# Side-chain swaps in a nanobody against a molybdopterin synthase sulfur carrier

The target is the sulfur carrier subunit of molybdopterin synthase from Alphaproteobacteria, a small protein that supplies sulfur for molybdenum cofactor synthesis. Its site spans exposed strands, the charged start of a helix, neighbouring loops and the C-terminal tail. The binder is a nanobody (VHH).

Target sequence: MATILFLGRLRESVGAGALTVTLPAGVRDTERLRDWLAAEHPALREPSVRIAVNAELHPRQTPLDDGDEIAFLPPVSGG

Starting nanobody: EVQLVESGGGVVQPGGSLRLSCAASGSTFSDRDYAWYRQAPGKQRELVALIRDDGKTLSADSVKGRFTISRVNAKDTVYLQMNSLRPEDTALYYCYMLVYSGGIDYQYWGQGTLVTVSS

A model of the two together, with the target as the first chain:
Amino acid sequence: MATILFLGRLRESVGAGALTVTLPAGVRDTERLRDWLAAEHPALREPSVRIAVNAELHPRQTPLDDGDEIAFLPPVSGG
Amino acid sequence: EVQLVESGGGVVQPGGSLRLSCAASGSTFSDRDYAWYRQAPGKQRELVALIRDDGKTLSADSVKGRFTISRVNAKDTVYLQMNSLRPEDTALYYCYMLVYSGGIDYQYWGQGTLVTVSS
């Protein structure tokens, strides 16, 4: 079971602030996770939507394990 | 207009503690996510911890167990309790607020508060 948090506008896009899911066997990195969730929640397909794994904003294709803490964030501007 | 004002930075010895504060003003939004980012000299700004409007948190592995993000809604304030500080924690720490309203993500940054960990 993995818990996935959604920040900002992504909560409205998904219809929930968090999802608790069992990752399918083939969903073992962030890009596969994005594709899997985007089938039902198209807003997540946007590459500018960032994925944090244990609060690290990795380059694309970061490996995932059960028990990881995952967050989808809208594009961060400025700063 | 929304403003974020950080405070609590300073110079501290390794192993020491600091508590950073970020006061938000000018906001009427209840659905606010907060985060702390930091930027060390010559490095990219990195996420340290975040806290959603419902209180759920997420922290970077490098600070997990040492730093705790929290919020007090009545004071419109978010905190970062930093314990067991290390020299590699030296950075400018920025408060960040994310608000979704009217189909738009509004993002706000504070000016930063400097934390220096050295003997």
């Amino acid at each position: 079971m993995a818990t996935i948090l959604f920040l900002g506008r992504l909560r409205e896009s998904v219809g929930a602030g968090a999802l608790t899911v069992t990752l399918p066997a083939g969903v073992r990195d962030t890009e596969r996770l994005r594709d899997w969730l985007a089938a039902e929640h198209p807003a997540l397909r946007e590459p500018s939507v960032r994925i944090a794994v244990n609060a690290e904003l990795h380059p694309r294709q970061t490996p995932l394990d059960d028990g990881d803490e995952i967050a989808f964030l809208p594009p961060v501007s400025g700063g | 207009e929304v403003q974020l004002v950080e405070s609590g930075g300073g110079v501290v010895q390794p192993g020491g503690s600091l508590r950073l504060s970020c006061a938000a003003s000018g906001s009427t939004f209840s659905d606010r996510d907060y985060a702390w980012y930091r930027q060390a000299p010559g490095k990219q700004r990195e996420l340290v911890a975040l806290i959603r409007d419902d209180g759920k948190t997420l922290s970077a592995d490098s600070v997990k167990g040492r730093f705790t993000i929290s919020r007090v809604n009545a004071k419109d304030t978010v905190y970062l309790q930093m314990n067991s500080l290390r020299p590699e924690d030296t950075a400018l720490y920025y408060c960040y607020m994310l608000v979704y309203s009217g189909g738009i993500d509004y993002q706000y940054w504070g000016q930063g508060t400097l934390v220096t960990v050295s003997s």

Residues are numbered sequentially along each chain, not by an antibody convention. All structures and outcomes here come from a structural model and remain unverified by experiment. Each mutant is built on and compared with the current lead, initially the starting nanobody.

## 1. D54E/S59Y

The CDR2 mutant D54E/S59Y is predicted to bind worse. In the current lead, D54 has no steady contact and S59 only grazes target N54 and A55. Both swaps enlarge a peripheral side chain, but the mutant cannot be placed reliably, and the old contacts do not explain the decline.

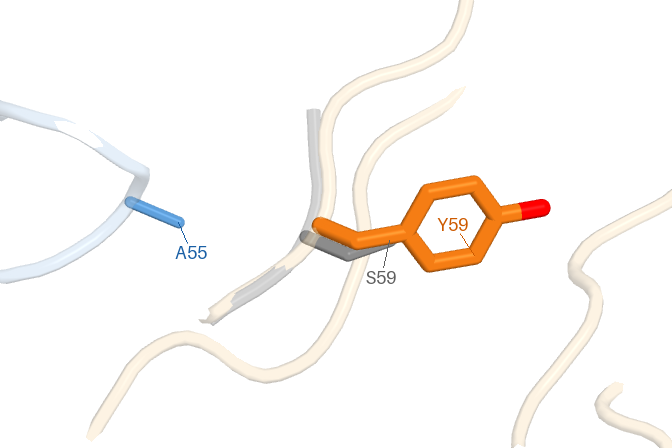
S59Y near target A55, with the old side chain gray, the new one orange and target residues blue. The close-ups each come from a single predicted structure, whose polar contacts are dashed; the text counts only contacts that most of the models share.

## 2. Y100H/D105Y

Predicted binding is much worse with Y100H/D105Y, in CDR3. Binder Y100 normally rests on target G8, R9 and E12. D105 lies against target P74, forms a salt bridge with R9 and hydrogen-bonds to its backbone. No dependable pose emerges, plausibly because the swaps shrink a packing surface and remove the charge facing R9.

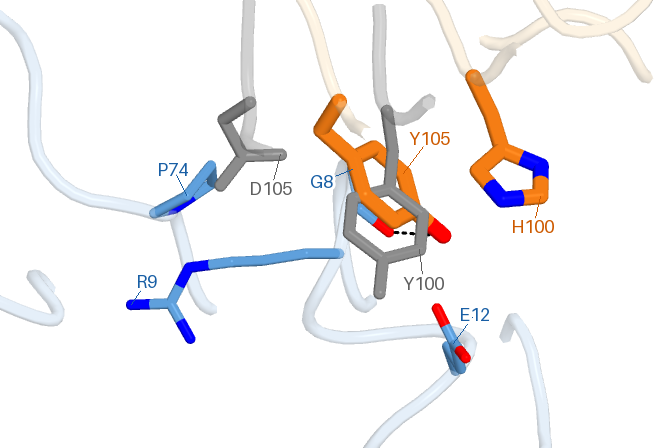
Y100H/D105Y beside target G8, R9, E12 and P74.

## 3. D105Q/Q107V

D105Q/Q107V is also predicted to bind much worse. Binder Q107, in CDR3, ordinarily touches target V76 and hydrogen-bonds to the backbone of P75 and S77. Valine's side chain cannot make such bonds, and glutamine at 105 cannot form a salt bridge. Either loss could matter, as the new arrangement is uncertain.

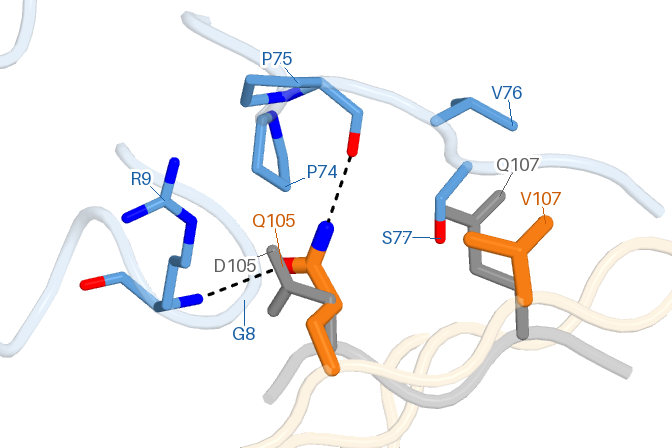
D105Q/Q107V with target R9 and P74 to S77.

## 4. Y100P/D105E

The model predicts worse binding for Y100P/D105E and settles on no pose. Glutamate keeps the charge that faces target R9 but carries it farther out. Proline removes the aromatic ring from the target's helix and may also distort CDR3.

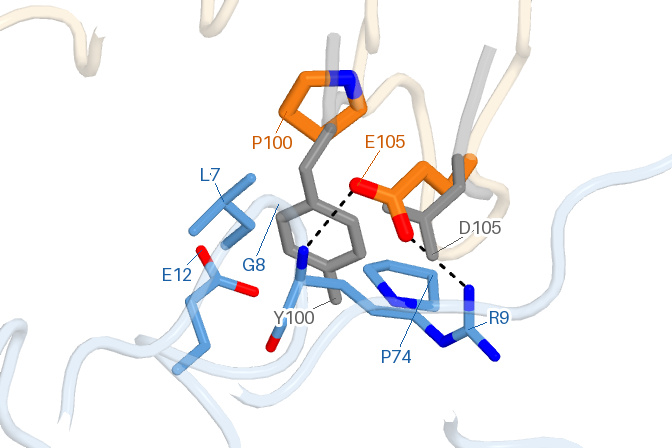
Y100P/D105E near target G8, R9, E12 and P74.

## 5. L58Y/Y96I

L58Y/Y96I is expected to bind worse. Binder L58, in CDR2, sits against target A55 and E69, while Y96, at the base of CDR3, brushes target V76. The swaps add a ring at one position and remove one at the other, but without a trustworthy pose the cause stays unclear.

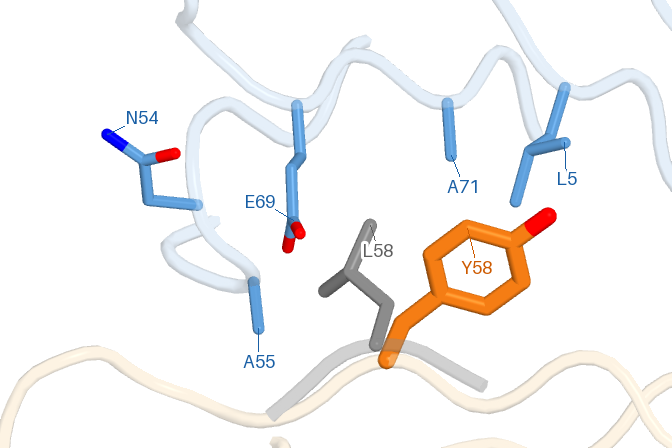
L58Y, laid onto the earlier design's pose, near target L5, A55 and E69.

## 6. R52L/D105E

Predicted binding is about the same for R52L/D105E, so the current lead stays. Binder R52, in CDR2, hydrogen-bonds to the backbone of target F6 and G17 but sits near the like-charged R11. Leucine gives up these bonds, keeps the packing on target L7 and G17, and adds L5.

Binder E105 still touches target R9 and P74, without the salt bridge or hydrogen bond, and binder D53 loses its salt bridge to R11. Added packing and relief of repulsion may offset these losses.

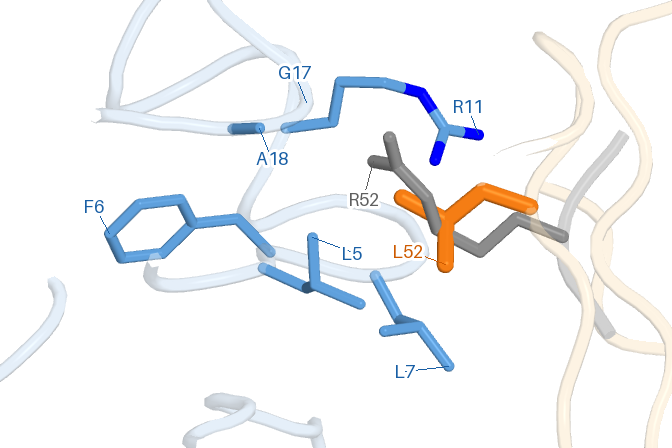
R52L among target L5, F6, L7, R11 and G17.

## 7. S59K/Y96L

S59K/Y96L leaves predicted binding essentially unchanged and is not kept. Binder K59 only skims target N54, A55 and E69, forming no salt bridge. L96 settles against target V76, but binder L98 loses contact with G8 and P74, so one nonpolar contact seems to be traded for others.

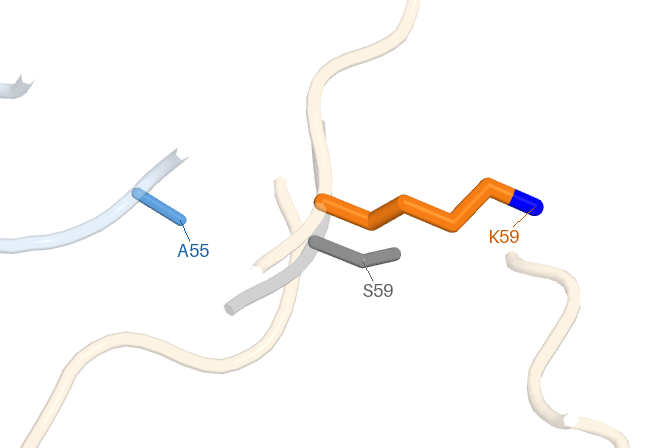
S59K near target A55.

## 8. Y100D/D105A

With Y100D/D105A, the nanobody is predicted to bind much worse. Alanine cannot pair with target R9, and aspartate replaces the tyrosine ring with a negative charge that could repel target E12. These explanations are inferred from the old contacts, since the mutant's placement is unresolved.

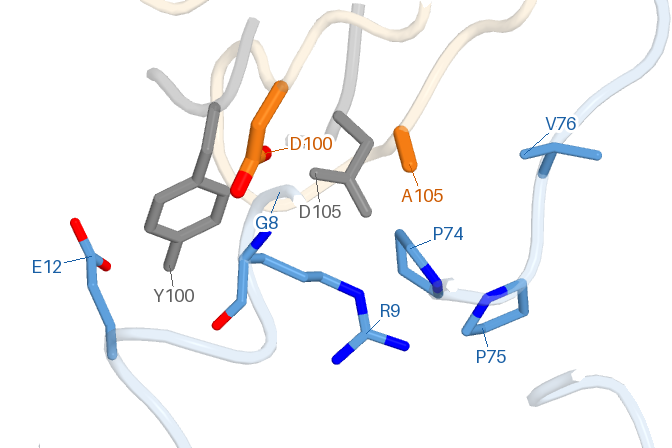
Y100D/D105A beside target G8, R9, E12 and P74.

## 9. L58N/Q107D

L58N/Q107D is predicted to bind better and becomes the current lead. Binder N58 leaves target A55 but stays against E69. D107 gives up target P75 and V76 to concentrate on S77, hydrogen-bonding to its side chain as well as its backbone. Binder Y96 now meets V76, and D105 reaches G8.

A short carboxylate suits the hydroxyl and backbone amide of a serine, although the gain cannot be assigned to either swap alone.

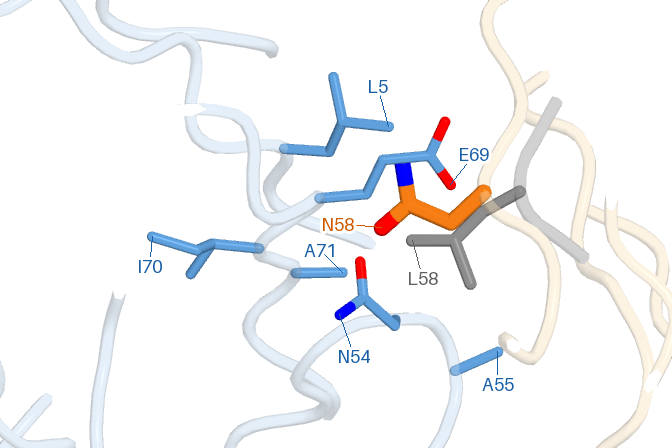
L58N near target L5, A55 and E69.

## 10. S59Y/Y100L

Worse binding is predicted for S59Y/Y100L. In the current lead, the backbone of binder S59 hydrogen-bonds to target E69, and Y100 to target E12. Both bonds disappear. L100 still touches R9 and E12 but not G8, and binder W109 loses its hydrogen bond to target S77. Leucine probably replaces only part of what tyrosine's ring and hydroxyl provide.

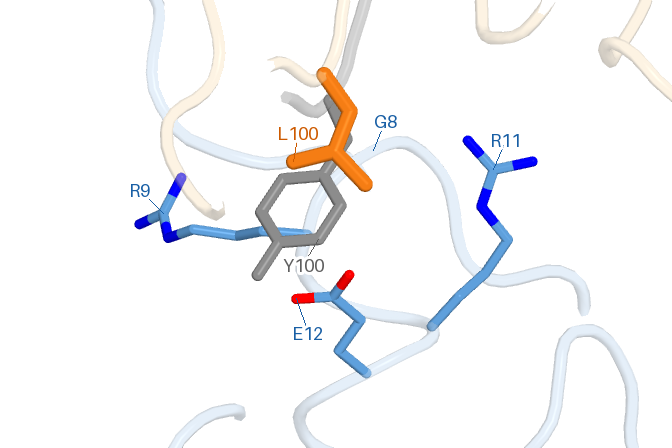
Y100L with target G8, R9, R11 and E12.

## 11. D53S/S59Y

D53S/S59Y is likewise predicted to bind worse, and its orientation is uncertain. Serine at 53, in CDR2, cannot keep the salt bridge with target R11, which may contribute. Whether Y59 retains the backbone bond to target E69 is unknown.

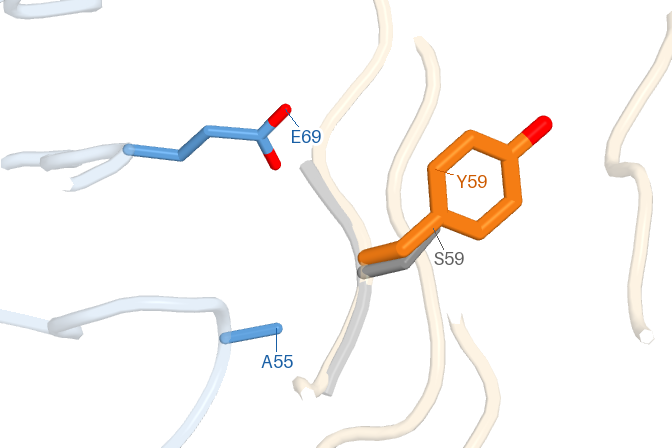
S59Y near target A55 and E69.

## 12. K56L/S59Y

For K56L/S59Y, the model predicts much worse binding and offers no credible pose. Binder K56, in CDR2, lies against target L5, a neighbour that should suit leucine, and S59 bonds to target E69 through its backbone. These contacts do not account for so large a decline.

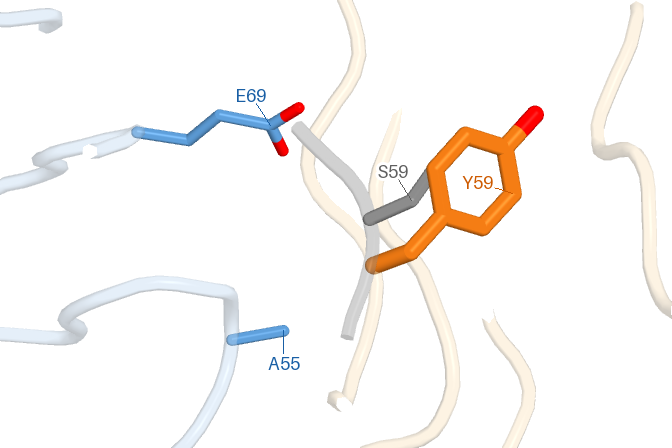
S59Y alongside target A55 and E69.

## 13. S59N/D105N

S59N/D105N is expected to bind worse. Asparagine at 105 has nearly the shape of aspartate but lacks its charge, pointing to the salt bridge with target R9 as a possible loss. The pose is doubtful, however, and N59 may also disturb the contact with target E69.

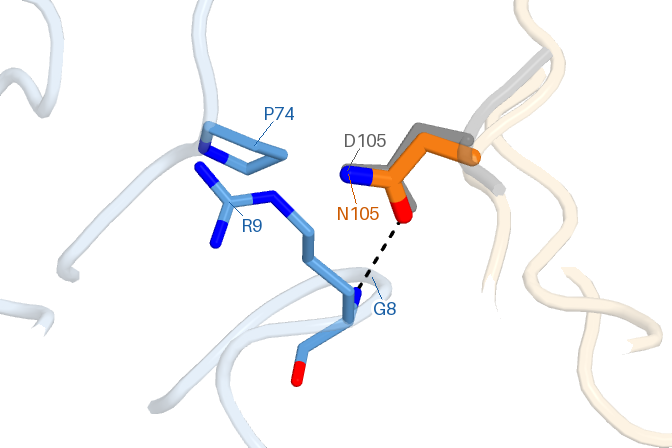
D105N beside target G8, R9 and P74.

## 14. N58R/Y96E

Predicted binding worsens with N58R/Y96E, despite new contacts. Binder R58 keeps target E69, reaches L5 and hydrogen-bonds to the backbone of T3 and I70. E96 leaves target V76 for a salt bridge with target R50, which binder Y37 also engages.

Meanwhile, binder S59 loses its bond to E69, and framework D61 parts from target N54. The long, charged side chains may shift the interface at a net cost.

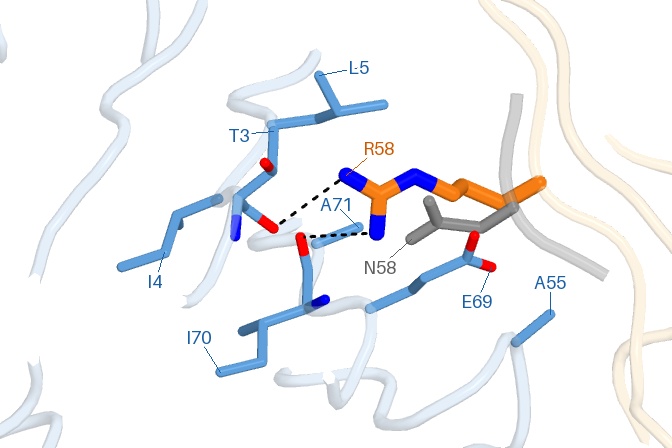
N58R among target T3, L5, E69 and I70.

## 15. R52T/S59Y

R52T/S59Y is predicted to bind better and is carried forward as the current lead. Binder T52 keeps the packing on target L5 and L7 and gives up G17, while no longer holding a positive charge near R11. Y59 preserves the backbone bond to target E69. Binder K64 loses its salt bridge to E69, Y96 leaves target V76, and D107 exchanges its bond to the S77 backbone for contact with V76.

Every earlier mutant containing S59Y retained R52 and was predicted to bind worse. Relief of repulsion at 52 is therefore a plausible cause, though neither swap is tested alone.

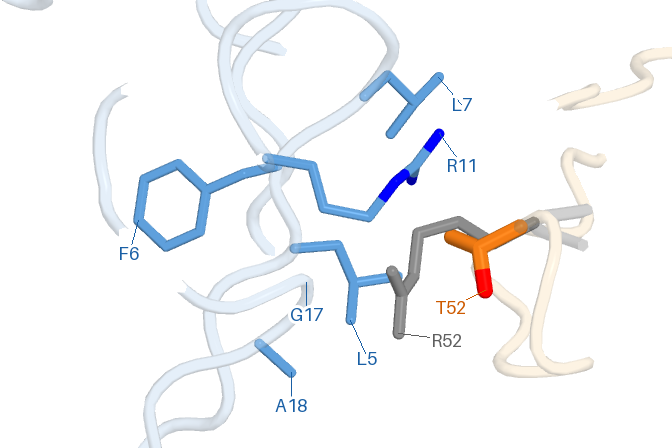
R52T with target L5, L7, R11 and G17.

## 16. Y59H/L98D

Y59H/L98D is predicted to bind much worse, with no reliable pose. Binder L98, in CDR3, occupies a nonpolar patch formed by target L7, G8 and P74, where burying a carboxylate is probably costly. Histidine could in principle keep the backbone bond from 59 to target E69.

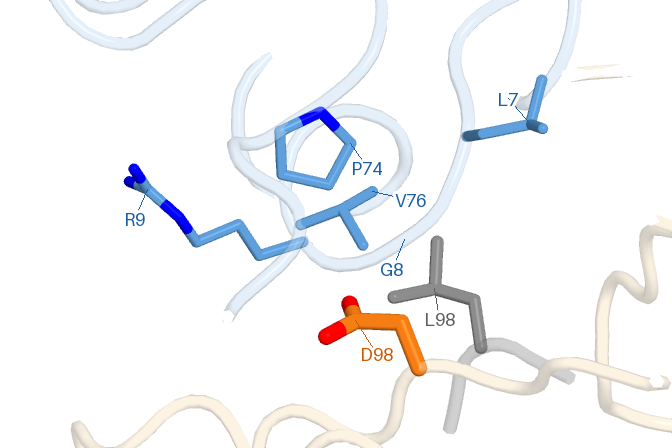
L98D facing target L7, G8 and P74.

## 17. Y59R/L98E

Much worse binding is again predicted for Y59R/L98E, and the complex is poorly defined. Glutamate is longer than aspartate but brings the same charge to the patch around target L7. The repeated decline suggests that position 98 needs a nonpolar side chain, although position 59 changes in both mutants.

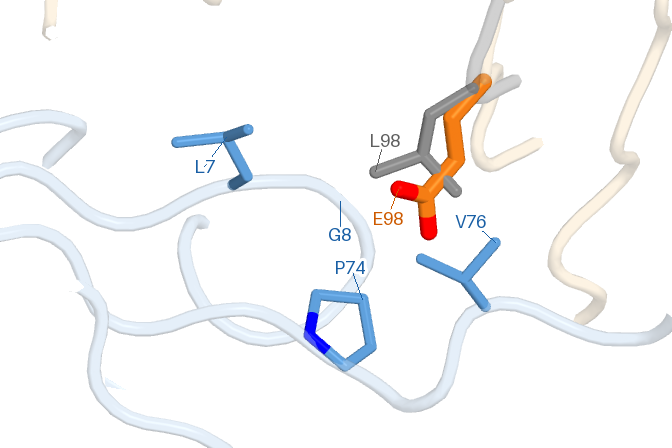
L98E facing target L7, G8 and P74.

## 18. D54E/K56L

D54E/K56L is predicted to bind better and becomes the current lead. Binder D54 had no steady partner, whereas the longer E54 forms a salt bridge with target R11. L56 releases target A18 and keeps a nonpolar contact with L5. Binder Y96 returns to target V76, and D107 regains its hydrogen bonds with S77.

Each swap lowered predicted binding when paired with S59Y in leads containing R52, so their value appears to depend on the surrounding residues.

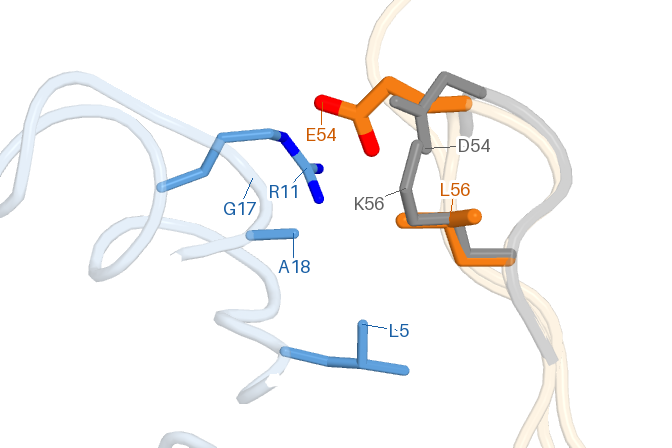
D54E/K56L near target L5, R11, G17 and A18.

## What the predictions favor

The best design carries R52T/D54E/K56L/L58N/S59Y/Q107D. It is predicted to bind much better than the starting nanobody, with a confidently modelled interface.

Final nanobody: EVQLVESGGGVVQPGGSLRLSCAASGSTFSDRDYAWYRQAPGKQRELVALITDEGLTNYADSVKGRFTISRVNAKDTVYLQMNSLRPEDTALYYCYMLVYSGGIDYDYWGQGTLVTVSS

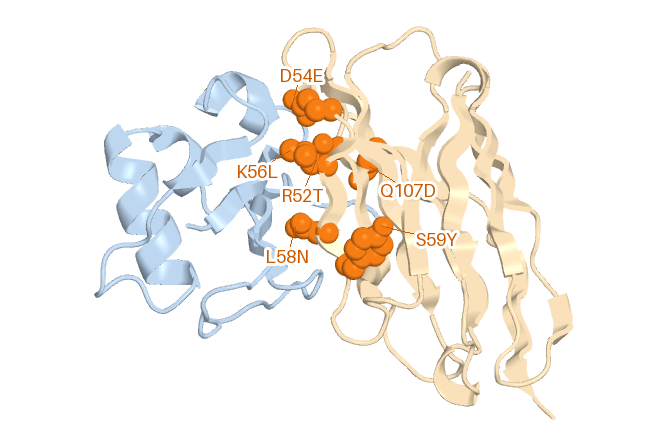
The final complex, with the target pale blue, the binder pale orange and side chains that differ from the start as orange spheres.

At the target's helix, the predictions favor acidic partners. Binder D31, D33 and E54 pair with target R11, and D105 with R9. Tyrosine at 100 supplies both packing and a hydrogen bond to target E12. No mutant that replaces Y100 or D105 improves on its lead.

The surface formed by target L5, L7, G8 and P74 favors uncharged side chains, supplied by binder L50, T52, L56 and L98. Target E69 is met by a small polar residue at 58 and the backbone of 59. Along the tail, aspartate at 107 suits target S77, while Y96 and W109 cover V76.

The predictions argue against an acid at 98, loss of the charge at 105 and, more tentatively, a positive residue at 52 near target R11. Because the swaps come in pairs, these preferences are inferences that may shift with the neighbouring sequence.